The target is a DUF6314 domain-containing protein from Cellulomonas, or possibly one domain of it. The site lies mostly on β-strands, where aromatic and aliphatic side chains mix with basic ones.

Target sequence: MLLDRFAGGWSVDRAVVDTRAGADGHLSGTARFEPTGDGSLAYVESGVLTFGGHVSPAGRRLLLRGAGGRSVDVLFGDGRFFYRFDLVDDRWTGEHPCAEDIYTMTGRFLDADRFEEIWHALGPSKDYRLTTTYRRSAS

Starting design, a 69-residue minibinder: MEVEIYFNPGGKESVFTKEEVEKASKILIEKAKTPKQKRQVKKGIGALEYAKDQGVEFPKDVLKVTLND

All structures and binding outcomes here are computational predictions, not measurements.

Round 1 makes three swaps in the binder: Glu13Asp in a loop, and Lys43Arg and Asp53Thr in helix 2. Glu13 pairs with target Arg61, Lys43 lies against target Ala23 and Gly52, and Asp53 hydrogen-bonds to target Tyr103 and Tyr128 while pairing with Lys126. Computed binding goes down. Arg43 keeps the lysine's contacts, but Asp13 hardly reaches its partner and Thr53 retains only target Tyr103, so lost polar interactions are the likely cost.

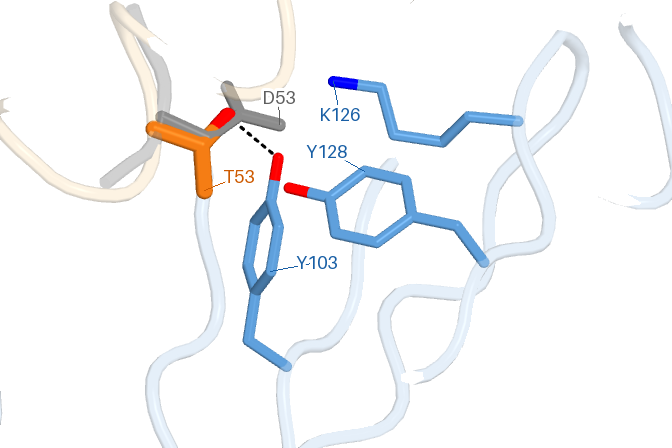
Asp53Thr beside target Tyr103, Lys126 and Tyr128, with the old side chain gray, the new one orange and target residues blue. Here and below, any dashes link polar atoms that lie close in one sampled model; the text follows the consensus of the predictions, so the two can differ.

Round 2 tries Gln54Ser and Phe58Val. Gln54, on helix 2, hydrogen-bonds to target Arg60 and touches Leu130; Phe58, in the following loop, covers target Leu49, Ser56 and Ala58. The variant is a poorer predicted binder. Ser54 still bonds to target Arg60, but Val58 reaches only target Ala58, and the binder shifts. The smaller side chains may seat it less well.

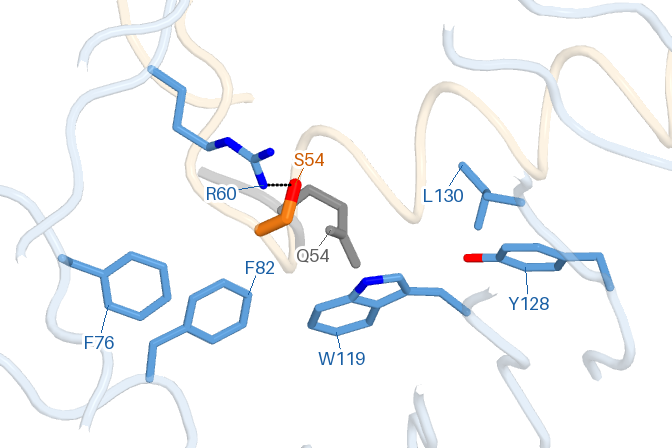
Gln54Ser with target Arg60, Phe82 and Leu130.

Round 3 pairs Phe58Tyr, at that same loop contact, with Val65Ala in strand 2, where the valine touches target His54. Predicted binding is about the same, and the start remains the current lead. Tyr58 still meets target Leu49 and Ser56, while Ala65 has no lasting contact, suggesting the valine contributes little.

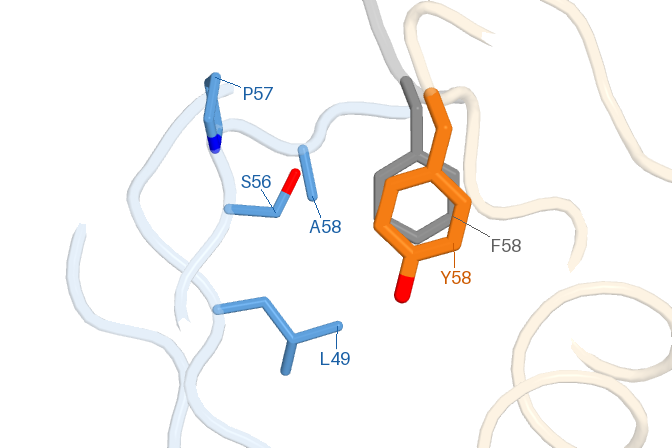
Phe58Tyr near target Leu49, Ser56 and Ala58.

In round 4, Phe58Trp comes with Ala47Leu, whose alanine rests against target Phe51 from helix 2. The result is a predicted gain, and both swaps are carried forward. Leu47 extends to target His54, and Trp58 lies over target Leu49 and Ser56. Fuller packing probably helps, though either swap could be responsible.

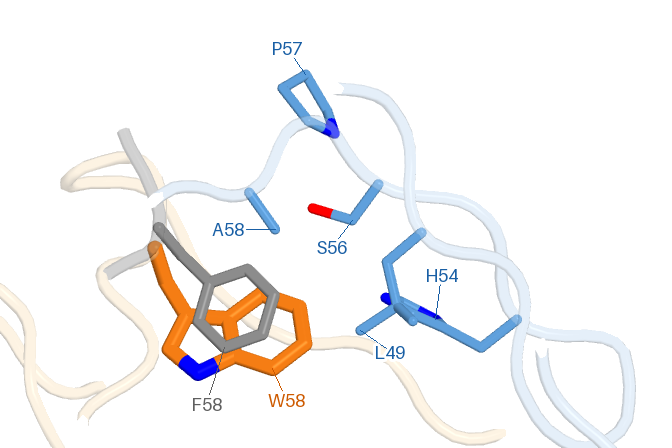
Phe58Trp near target Leu49, His54 and Ser56.

Round 5 brings Gly46Met, Gln54Tyr and Glu57Leu. Gly46, in helix 2, only skims the target. Gln54 hydrogen-bonds to target Arg60 and Tyr128, and loop residue Glu57 pairs with target Arg61. Computed binding drops sharply. Met46 spreads across target Val16, Asp18 and Phe51, and Tyr54 settles among aromatics, but those polar links disappear. The added packing apparently cannot replace them.

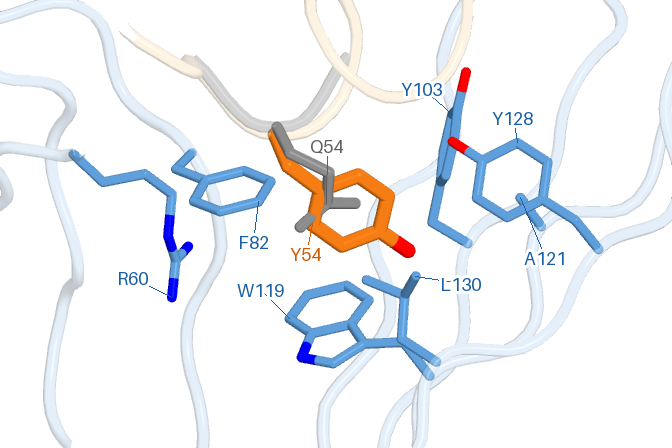
Gln54Tyr among target Arg60, Phe82, Trp119 and Tyr128.

Round 6 introduces Glu13Arg and Tyr50Glu. Glu13 has no stable partner in the current lead, whereas Tyr50 reaches from helix 2 to target Val16, Leu49, Phe51, Tyr128 and Leu130. This is a large predicted loss. Arg13 merely grazes the surface, and Glu50 keeps only target Tyr128 and Leu130. A carboxylate is probably a poor substitute for a ring on this hydrophobic patch.

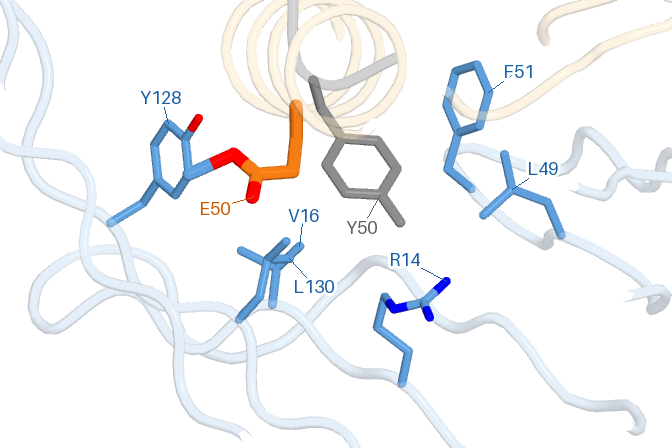
Tyr50Glu with target Val16, Leu49, Phe51 and Leu130.

Round 7 tests Glu57Ile and Asn68Glu. Besides its salt bridge, Glu57 makes a backbone hydrogen bond with target Gly59; loop residue Asn68 has no regular contact. Computed binding holds roughly level, and neither swap is kept. Ile57 preserves the backbone bond and nearby packing, so the salt bridge looks dispensable here.

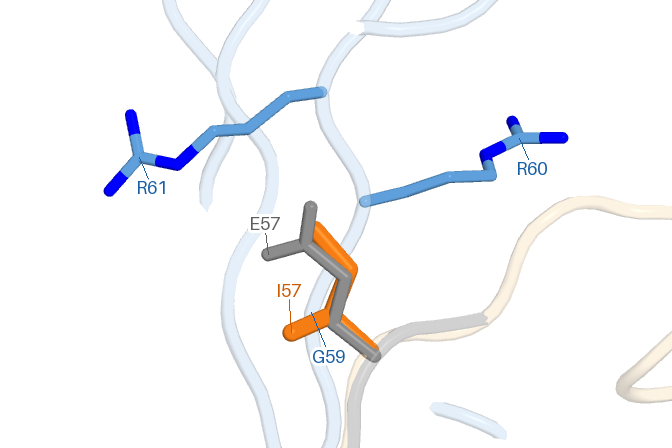
Glu57Ile alongside target Gly59, Arg60 and Arg61.

Round 8 combines Gly44Ile, at a helix 2 position with no settled contact, and Trp58Leu, replacing the ring over target Leu49 and Ser56. The design is predicted to bind better and becomes the current lead. Ile44 reaches target His54, while Leu58 rests on target Ala58. The new helix contact may outweigh the lost ring, but the swaps are not tested separately.

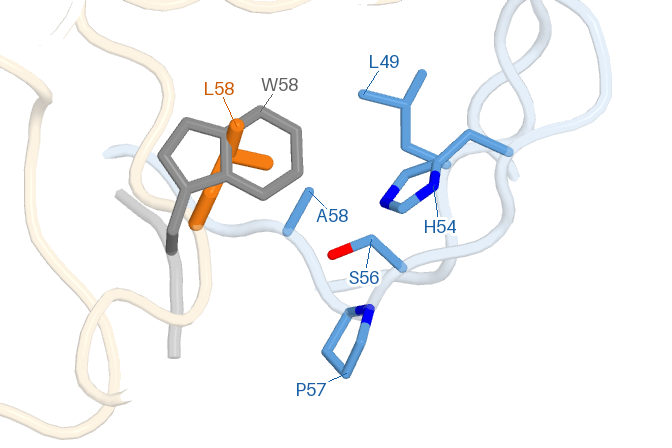
Trp58Leu near target Leu49, Ser56 and Ala58.

Round 9 makes Leu47Phe and Glu57Arg. Leu47 now spans target Leu49, Phe51 and His54, and Glu57 still pairs with target Arg61. A predicted loss follows. Phe47 gives up the histidine, and Arg57 puts positive charge beside the target arginine. Repulsion could explain why this fares worse than the neutral isoleucine, though the phenylalanine may share the blame.

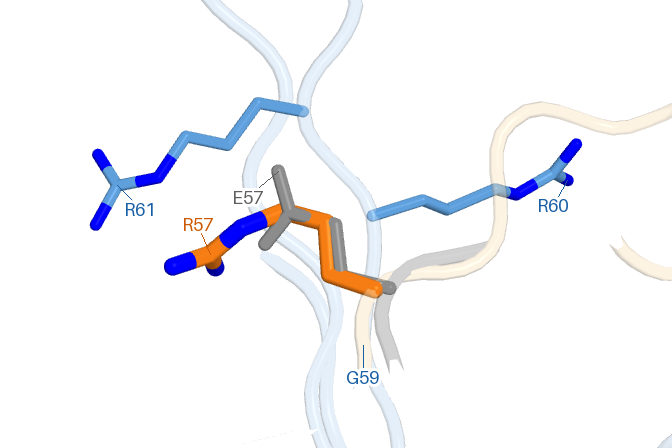
Glu57Arg alongside target Gly59, Arg60 and Arg61.

Round 10 tries Glu13Arg, Leu58Val and Leu63Val. Leu58 sits on target Ala58, while Glu13 and strand 2 residue Leu63 only brush the target. The variant is predicted to bind worse. Arg13 picks up target Pro57, but Val58 scarcely reaches the surface and Val63 loses touch. As in round 2, valine may be too short for position 58.

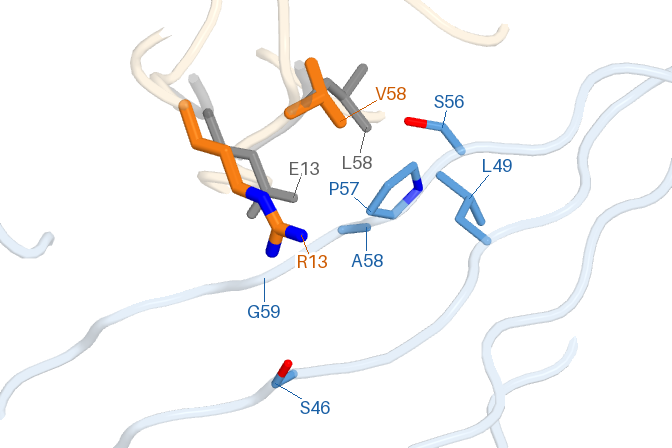
Leu58Val and Glu13Arg near target Ser56, Pro57 and Ala58.

Round 11 introduces Glu13Pro, Gly46Ala and Leu47Met. Glu13 and Gly46 make only glancing contacts, and Leu47 covers target Leu49, Phe51 and His54. Computed binding goes up, and all three swaps are kept. Met47 holds the same partners, Ala46 meets target Phe51, and binder Tyr50 gains a hydrogen bond to target Arg14; Pro13 makes no lasting contact. Alanine may both fill a gap and steady the helix, though its share is unknown.

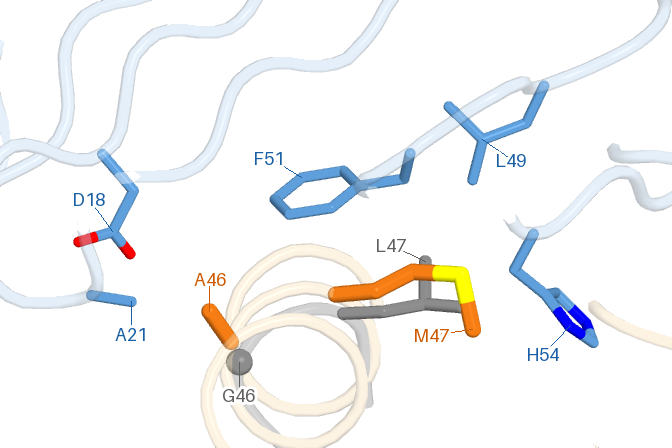
Leu47Met and Gly46Ala around target Leu49, Phe51 and His54.

Round 12 combines the reversions Ala46Gly and Met47Leu, both at target Phe51, with Gln54Lys. The glutamine touches target Trp119 and Leu130 and has a backbone hydrogen bond to Arg60. This is a much poorer predicted binder. Lys54 loses that bond and brings like charge near the arginine, while binder Tyr50 sheds contacts. Repulsion plausibly adds to the cost of the reversions.

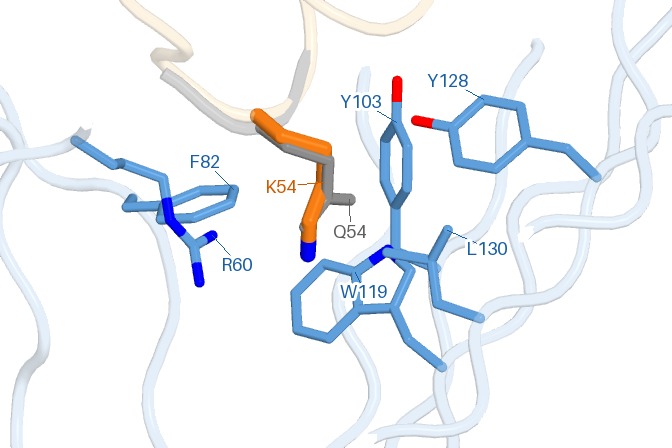
Gln54Lys among target Arg60, Phe82, Trp119 and Leu130.

Round 13 changes three neighbors: Asp53Glu, Gln54Ala and Gly55Tyr. Asp53 holds target Tyr103, Lys126 and Tyr128, Gln54 leans on target Trp119 and Leu130, and loop residue Gly55 hardly engages. The predicted loss is large. Tyr55 finds target Phe76, but Glu53 drops the hydrogen bond to target Tyr128 and Ala54 loses the glutamine's packing. Side-chain length seems to matter at this end of the helix.

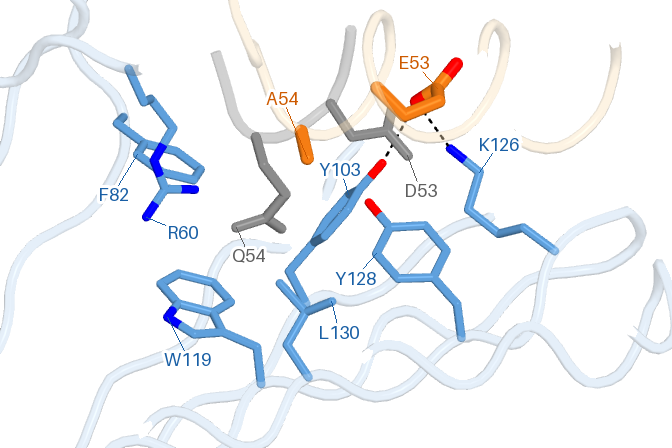
Asp53Glu and Gln54Ala with target Tyr103, Trp119, Lys126 and Tyr128.

Round 14 tests Lys43Arg, Glu57Asn and Lys64His. Lys43 lies on target Ala23 and Gly52, Glu57 engages target Gly59 and Arg61, and Lys64, in strand 2, skims target His54. Computed binding falls. Arg43 adds a hydrogen bond to the backbone of target Gly22, His64 stays marginal, and Asn57 keeps only its backbone bond. Since isoleucine managed without the salt bridge, lost packing at 57 may matter more.

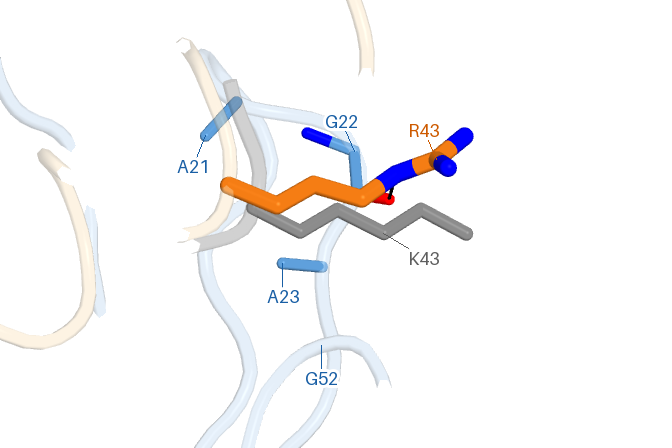
Lys43Arg beside target Gly22, Ala23 and Gly52.

Round 15 makes Ala46Lys and Val65Leu. Ala46 abuts target Phe51, and Val65 now only grazes target His54. The design is predicted to bind far worse. Lys46 adds target Ala21 and a hydrogen bond to the Ser125 backbone, while Leu65 meets target His54 as binder Ile44 leaves it. These contacts do not explain so large a drop.

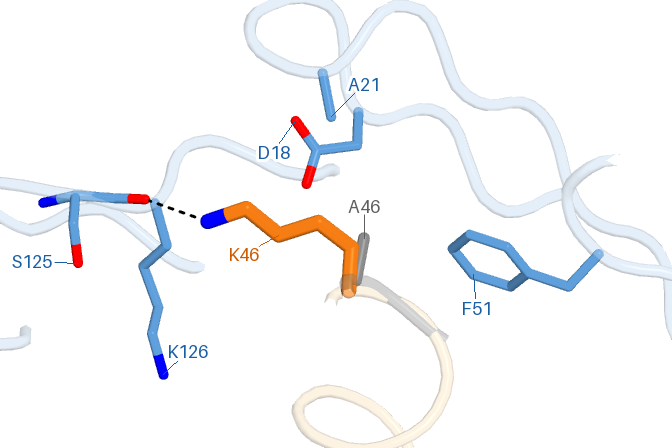
Ala46Lys near target Ala21, Phe51, Ser125 and Lys126.

Round 16 brings Tyr50Glu, Val56Asn and Leu58Trp. Tyr50 covers the hydrophobic patch and bonds to target Arg14, loop residue Val56 makes faint contact, and Leu58 touches target Ala58. Computed binding goes down steeply. Trp58 broadens its contacts, but Glu50 loses target Arg14, Leu49 and Phe51. With round 6, this points to the glutamate as the likely cause.

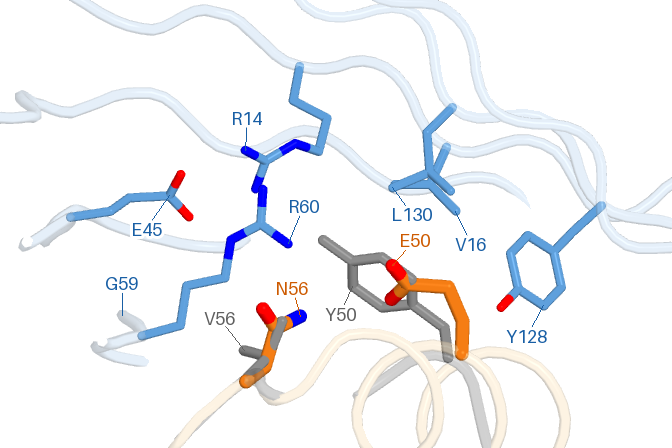
Tyr50Glu and Val56Asn with target Arg14, Val16, Arg60 and Leu130.

The best design overall comes from round 11. It differs from the start by Glu13Pro, Gly44Ile, Gly46Ala, Ala47Met and Phe58Leu, and is a far better predicted binder, with a confidently modelled interface.

Final sequence: MEVEIYFNPGGKPSVFTKEEVEKASKILIEKAKTPKQKRQVKKIIAMLEYAKDQGVELPKDVLKVTLND

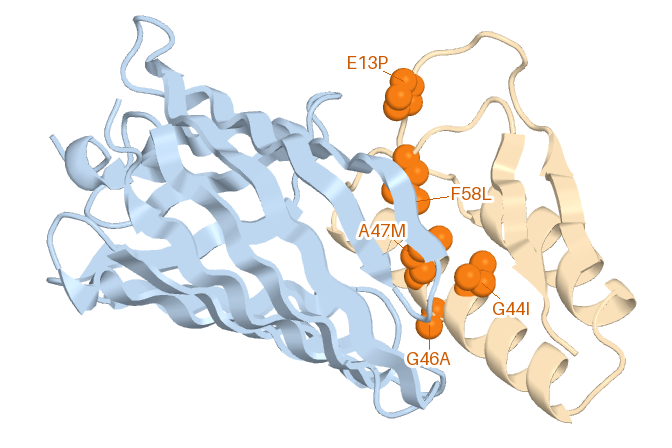
The final complex, with the target pale blue, the binder pale orange and side chains that differ from the start as orange spheres.

Because the swaps always come in groups, preferences at single positions are inferences. The predictions favor an interface carried by helix 2, with isoleucine at 44, a small alanine at 46 and methionine or leucine at 47 together covering target Leu49, Phe51 and His54. They favor keeping Tyr50 on the hydrophobic patch, Asp53 among target Tyr103, Lys126 and Tyr128, and Gln54 beside target Arg60 and Trp119. In the following loop, glutamate or isoleucine suits position 57, whose backbone bonds to target Gly59, and leucine or an aromatic suits 58. They disfavor an acid at 50, lysine or methionine at 46, valine at 58, resized side chains at 53 and 54, and positive charge facing target Arg60 or Arg61.